# Designing a minibinder against DNA-3-methyladenine glycosylase II

The target is bacterial DNA-3-methyladenine glycosylase II, a DNA repair enzyme, and the sequence here may be just one domain. The site is largely helical, with hydrophobic side chains among charged residues and loops. The binder has 89 residues and meets it with three helices.

Target sequence: MKDKILKFEKKEFHSICNQLFQKDRGLHSIFIKHGYPPFWSRKPNFETLVHIILEQQVSLASAKAALAKLKNKIGSVTAPKILLLSDIELRECYFSRQKTSYVRDLAKFVLSKRLLTIA

Starting binder: GKTLEEKIKEWYAKMMILQQAVFGGSLPSFSTAQLERMKEVAQETFIDIYRSLKEGGFSEEERELLGLIQAVLMAQIEDFERELRRKRQ

A model of the two together, with the target as the first chain:
Amino acid sequence: MKDKILKFEKKEFHSICNQLFQKDRGLHSIFIKHGYPPFWSRKPNFETLVHIILEQQVSLASAKAALAKLKNKIGSVTAPKILLLSDIELRECYFSRQKTSYVRDLAKFVLSKRLLTIA
Amino acid sequence: GKTLEEKIKEWYAKMMILQQAVFGGSLPSFSTAQLERMKEVAQETFIDIYRSLKEGGFSEEERELLGLIQAVLMAQIEDFERELRRKRQ
């Protein structure tokens, strides 16, 4: 019951993606280059999105090591805590420059998300 | 029509697909036309979520998830805009 909100089967996720690829040229072009996006069986939150970023283009072992280093440094992974870390501190957690930039941008948008509800 | 759960799943899938374009230095490999369409999809998805949130019916947990999806979509829109500017120079 606690995990009802976004409970996917991988087959269902791929089916939804296939429908989207059929309907939209832009999304289809992404599929041509990259295939399916990663599948997550757990409810996404900010920490989950950070984990997705860390997993791209590296082994799962490398991503787990980076996340473990980060958790050892700050405990729970939240947007405010991420923004308190320097470039050097994130590199000590095995973050690349590109991943550091994106994770910071994500954290900034999470903290300022209401800016887009004012139209 | 679609249930709230089906809408959330579709919005999440769109966000995950668009993220593949943004990450890993992939953006320069897309044409201007492709990037413009990707940006439009992100903008449309953001607006769809916004309108659905105004209609209500979401739990607190669902609203939190939708807020996170919107935040990622905005980051994606900014990345698409930045790359489009780079290509137009």

All structures and outcomes here are computed, and no binding has been measured. Each variant is built on and compared with the baseline, the best design so far. Substitutions are always in the binder.

## 1. Ala33→Glu and Gly67→Arg

Ala33, in helix 2, has no lasting target contact, while Gly67, in helix 3, grazes target Lys113. The pair leaves predicted affinity about as it is and is not kept. Glu33 only brushes target Arg25, and Arg67 rests on target Thr117, apparently adding little.

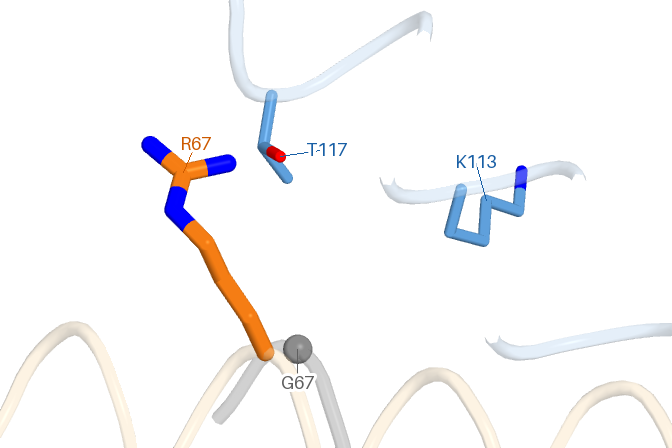
Gly67→Arg, with the old residue gray, the new orange, and target Lys113 and Thr117 blue. These views use one predicted model apiece and draw its polar contacts as dashes; a bond that most other predictions lack is treated as absent in the text.

## 2. Phe23→Gln and Val41→Thr

Phe23, in helix 1, lies against target Gln56 and Lys99, and Val41, in helix 2, against target Leu27. This variant is predicted to be about as able to bind, so the baseline stands. Gln23 meets target Glu55, while Thr41 keeps Leu27 and hydrogen-bonds to target Asp24. Polar gains may offset the loss of hydrophobic surface.

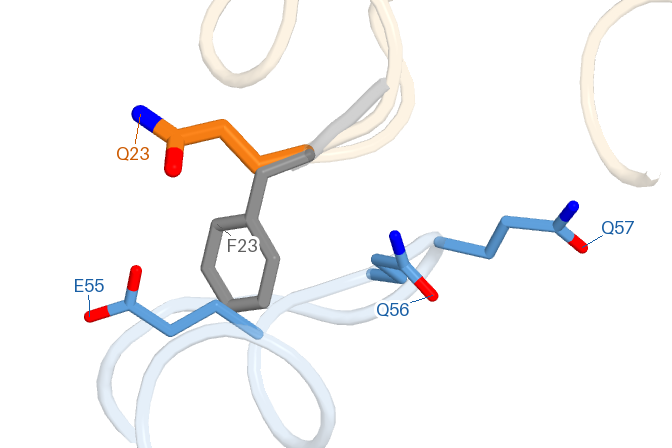
Phe23→Gln near target Glu55, Gln56 and Gln57, with the old binder overlaid on the new pose.

## 3. Gly67→Arg

Gly67, which skims target Lys113, now changes alone. The binder is expected to bind about as avidly as the baseline, which stays. Arg67 lies against target Phe109 and Lys113, where repulsion between positive charges may cancel the added packing.

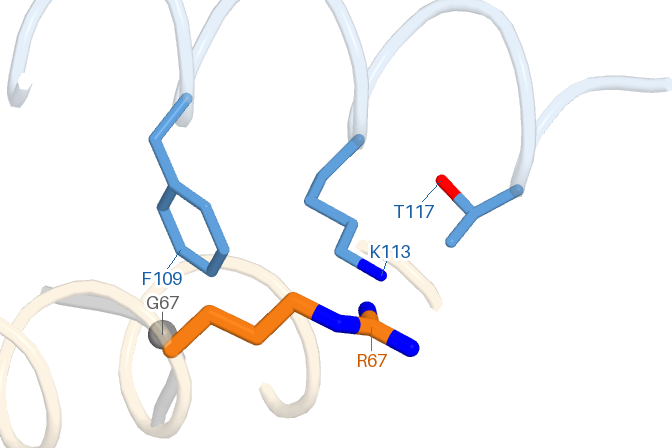
Gly67→Arg near target Phe109, Lys113 and Thr117, with the old binder overlaid on the new pose.

## 4. Met38→Phe and Val72→Thr

Met38, in helix 2, covers target Gly26 and Ile30, and Val72, in helix 3, contacts target Leu106. After these substitutions, predicted affinity is higher, and both enter the baseline.

Phe38 keeps methionine's partners, while Thr72 only brushes target Leu49, Tyr102 and Leu106. The binder's Gly24 backbone gains a hydrogen bond to target His34. A flat ring may fit well over Gly26, which has no side chain, but neither substitution can be credited alone.

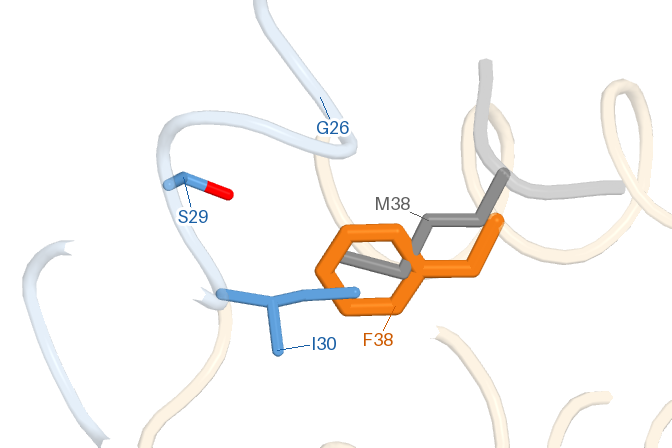
Met38→Phe beside target Gly26, Ser29 and Ile30.

## 5. Ala13→Ile

Ala13, in helix 1, lightly touches target Phe13, Ile16, Cys17 and Leu20. The binder bearing isoleucine is modelled to engage less tightly, so alanine stays. Ile13 presses on all four and on target Phe8, but binder Tyr12 loses target Phe13 and binder Ile17 loses target Cys17. The branched side chain probably crowds an already close fit.

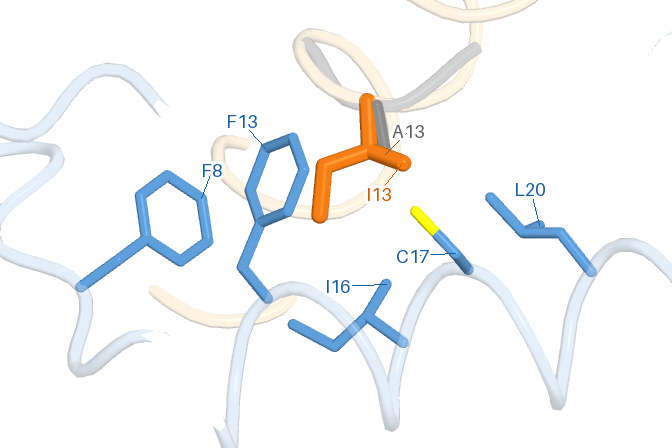
Ala13→Ile among target Phe8, Phe13, Ile16, Cys17 and Leu20.

## 6. Gln76→Met

Gln76, in helix 3, touches and hydrogen-bonds to target Tyr102. Computed binding strength seems level with the baseline, which is retained. Met76 keeps the packing without the bond, suggesting that nonpolar contact serves about as well.

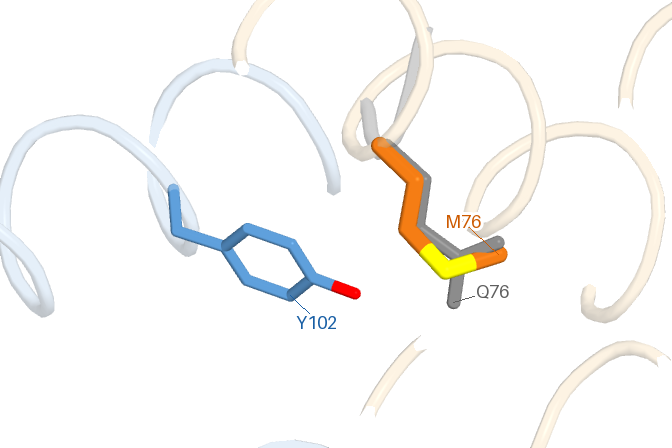
Gln76→Met beside target Tyr102.

## 7. Ala75→Ile

Ala75, in helix 3, sits against target Tyr102 and Asp105. The substitution weakens predicted affinity and is dropped. Ile75 also reaches target Leu106, but backbone hydrogen bonds from binder Phe23 and Gly24 to target Gln57 and His34 disappear. Extra bulk here may shift the binder enough to disturb distant contacts.

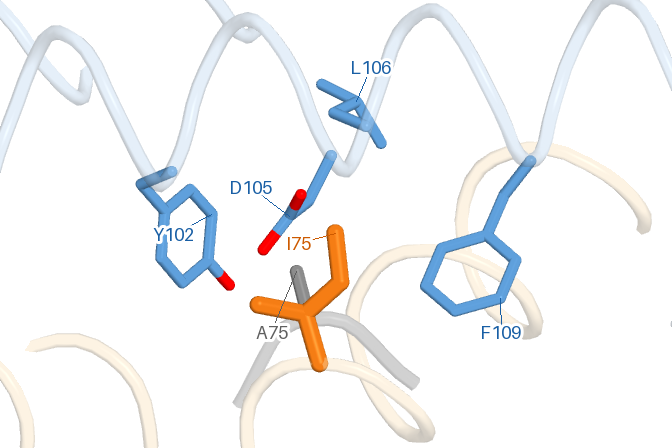
Ala75→Ile among target Tyr102, Asp105, Leu106 and Phe109.

## 8. Gly67→Arg

Gly67 still grazes target Lys113, now in a baseline carrying Phe38 and Thr72. This variant is predicted to be better able to bind, and it becomes the baseline.

Arg67 settles on target Leu116. Binder Phe46 gains target Leu115, and binder Tyr50 gains target Ile118 and Ala119. Since arginine makes little difference in variants 1 and 3, its benefit probably depends on the new background, which may let its long side chain pack away from Lys113.

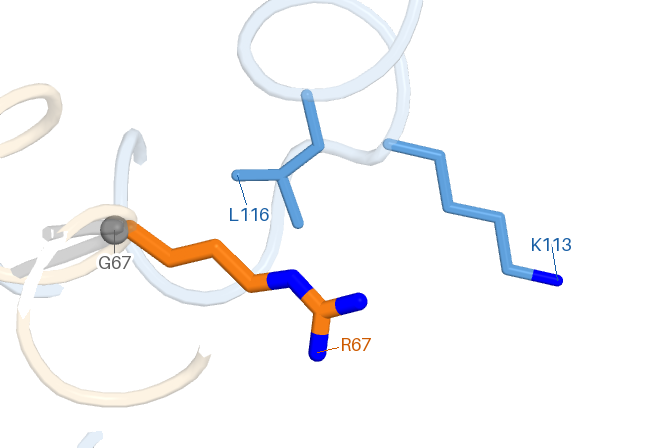
Gly67→Arg near target Lys113 and Leu116.

## 9. Arg37→His and Tyr50→Trp

In helix 2, Arg37 forms a salt bridge with target Asp24, while Tyr50 contacts target Ile118 and Ala119, hydrogen-bonding to the former's backbone. The variant is expected to bind about as avidly as the baseline and is set aside. His37 hydrogen-bonds to Asp24 and Trp50 to the backbone of target Leu116, plausibly an even trade.

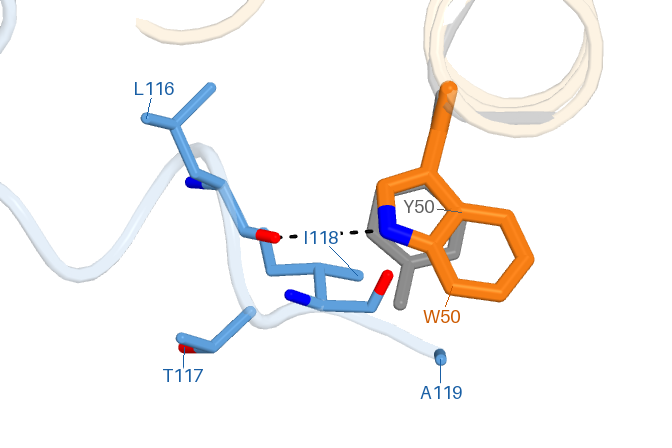
Tyr50→Trp beside target Leu116, Thr117, Ile118 and Ala119.

## 10. Asp79→Met

Asp79, in helix 3, sits near another negative charge, target Asp105. After the substitution, computed affinity is higher, and Met79 is carried forward. It lies against target Gln98 and Tyr102, so the gain likely combines relief of repulsion with new packing by a flexible, neutral side chain.

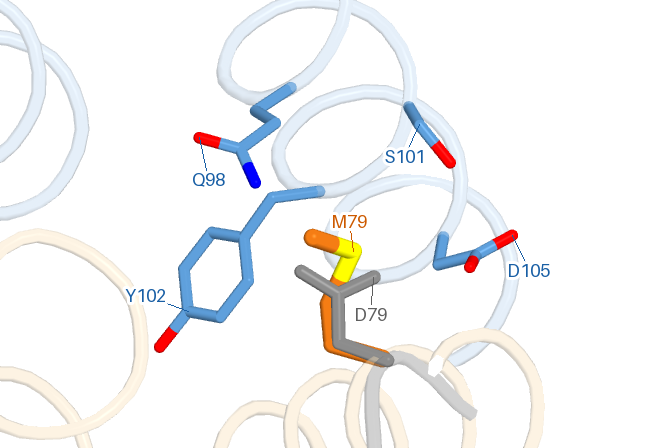
Asp79→Met among target Gln98, Ser101, Tyr102 and Asp105.

## 11. Ser29→Gln

Ser29, in the loop after helix 1, hydrogen-bonds to target Lys33. The binder bearing glutamine is predicted to engage about as tightly, and serine stays. Gln29 scarcely reaches Lys33, suggesting that the original bond contributes little.

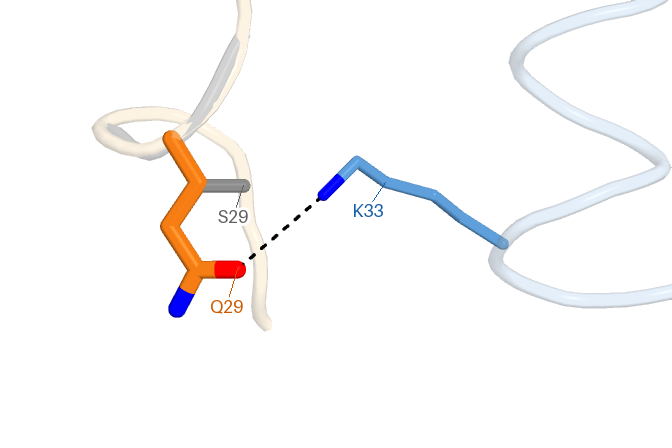
Ser29→Gln beside target Lys33.

## 12. Gly24→Met

Gly24, in the same loop, hydrogen-bonds through its backbone to target His34. Modelled binding strength seems lower than for the baseline, so glycine remains. Met24 leans on His34 instead, and binder Gln20 and Gln76 lose hydrogen bonds to target His34 and Tyr102, respectively. Glycine may permit a turn or close approach that methionine hinders.

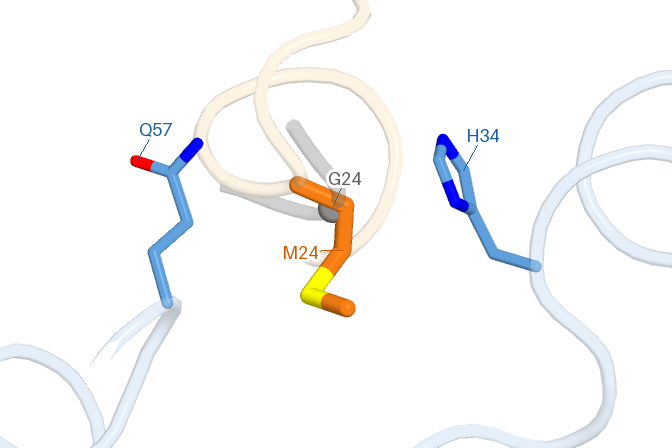
Gly24→Met near target His34 and Gln57.

## 13. Ile17→Asn

Ile17, in helix 1, nestles among target Cys17, Leu20, Phe21, Leu27, Ile30 and Pro37. The substitution greatly weakens predicted affinity and is rejected. The binder cannot be placed reliably, so its new contacts are unknown. Burying a polar amide in this hydrophobic pocket would probably strip away water without supplying replacement hydrogen bonds.

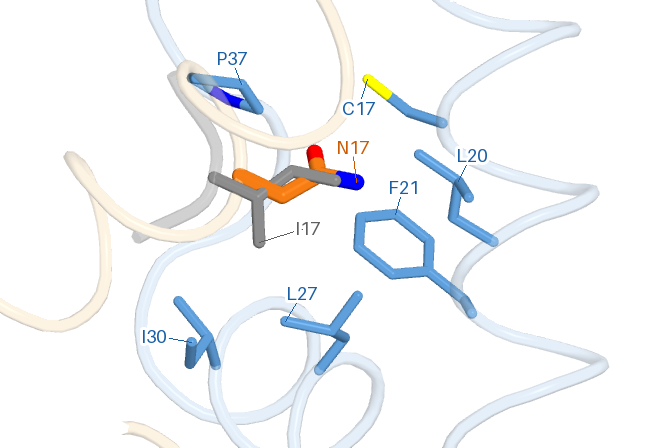
Ile17→Asn, overlaid on the earlier design's pose, among target Cys17, Leu20, Phe21, Leu27, Ile30 and Pro37.

## 14. Glu5→Ser and Gln19→Ile

In helix 1, Glu5 brushes target Ile5, while Gln19 touches and hydrogen-bonds to target Tyr102. This variant is predicted to be about as able to bind and is not adopted. Ser5 makes no stable contact, and Ile19 skims target Ile52, Gln56 and Tyr102. New packing between binder Met15 and target Leu49 may offset the lost hydrogen bonding.

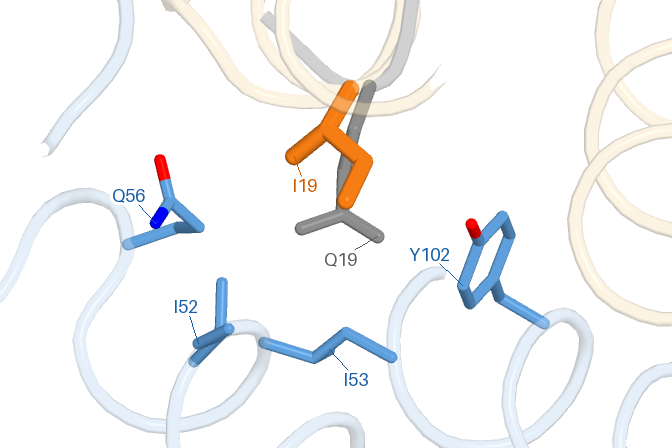
Gln19→Ile among target Ile52, Ile53, Gln56 and Tyr102.

## 15. Tyr12→Met

Tyr12, in helix 1, contacts target Leu6, Phe8, Phe13 and Pro44. The binder with methionine is expected to bind about as avidly, and tyrosine stays. Met12 exchanges Phe13 for target Trp40, suggesting that hydrophobic bulk suffices without a ring.

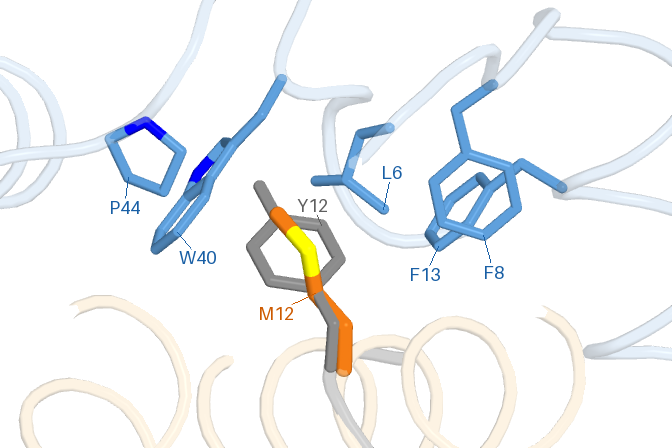
Tyr12→Met among target Leu6, Phe8, Phe13, Trp40 and Pro44.

## 16. Gln19→Lys and Arg82→Asn

Gln19 hydrogen-bonds to target Tyr102. Arg82, in helix 3, hydrogen-bonds to target Ser101 and forms a salt bridge with target Asp105. After both substitutions, predicted affinity is lower, and neither is kept.

Lys19 meets target Pro38, Ile52 and Ile53 and bonds to target Gln56, while Asn82 loses steady contact. Binder Gln20 loses its bonds to the target backbone at His34 and Tyr36. A charge in hydrophobic surroundings, the missing salt bridge, or both could be responsible.

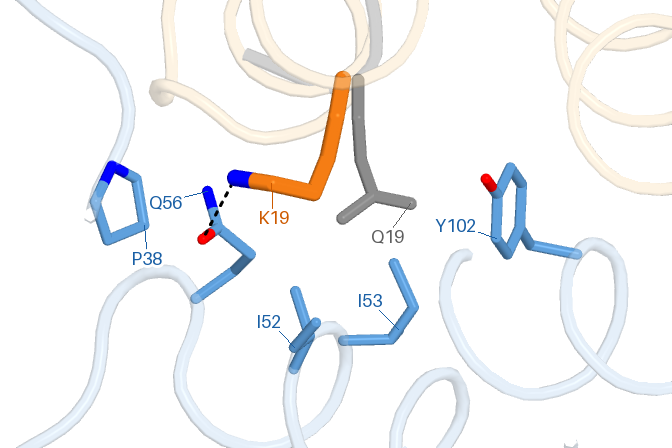
Gln19→Lys among target Pro38, Ile52, Ile53, Gln56 and Tyr102.

## The final design and what the target wants

The best design is variant 10, carrying Met38→Phe, Gly67→Arg, Val72→Thr and Asp79→Met. It is predicted to bind far better than the start, with a confidently modelled interface.

Final binder: GKTLEEKIKEWYAKMMILQQAVFGGSLPSFSTAQLERFKEVAQETFIDIYRSLKEGGFSEEERELLRLIQATLMAQIEMFERELRRKRQ

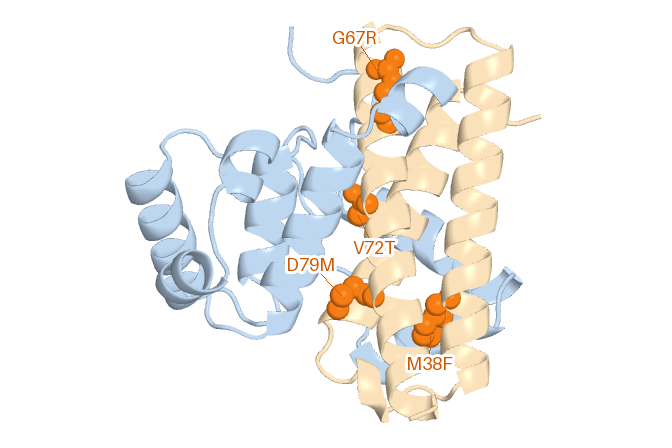
The final complex, with the target pale blue, the binder pale orange, and side chains that differ from the start as orange spheres.

On binder helix 1, the predictions favor a hydrophobic core centred on Ile17, with tyrosine or methionine at 12 and a small alanine at 13. Binder Gln20 and Gly24 add hydrogen bonds around target His34, some of which vanish in several variants predicted to be weaker.

On the other helices, they favor Phe38 and Thr72 as a pair, Arg67 once that pair is present, and a small Ala75. Near target Asp105, they prefer neutral Met79 to an acid, and Arg82 may be worth preserving, although it is never changed alone.

Binder positions 29 and 76 tolerate the substitutions tried. The predictions argue against a polar residue at 17 and added bulk at 13, 24 or 75, where new local packing comes with lost contacts elsewhere.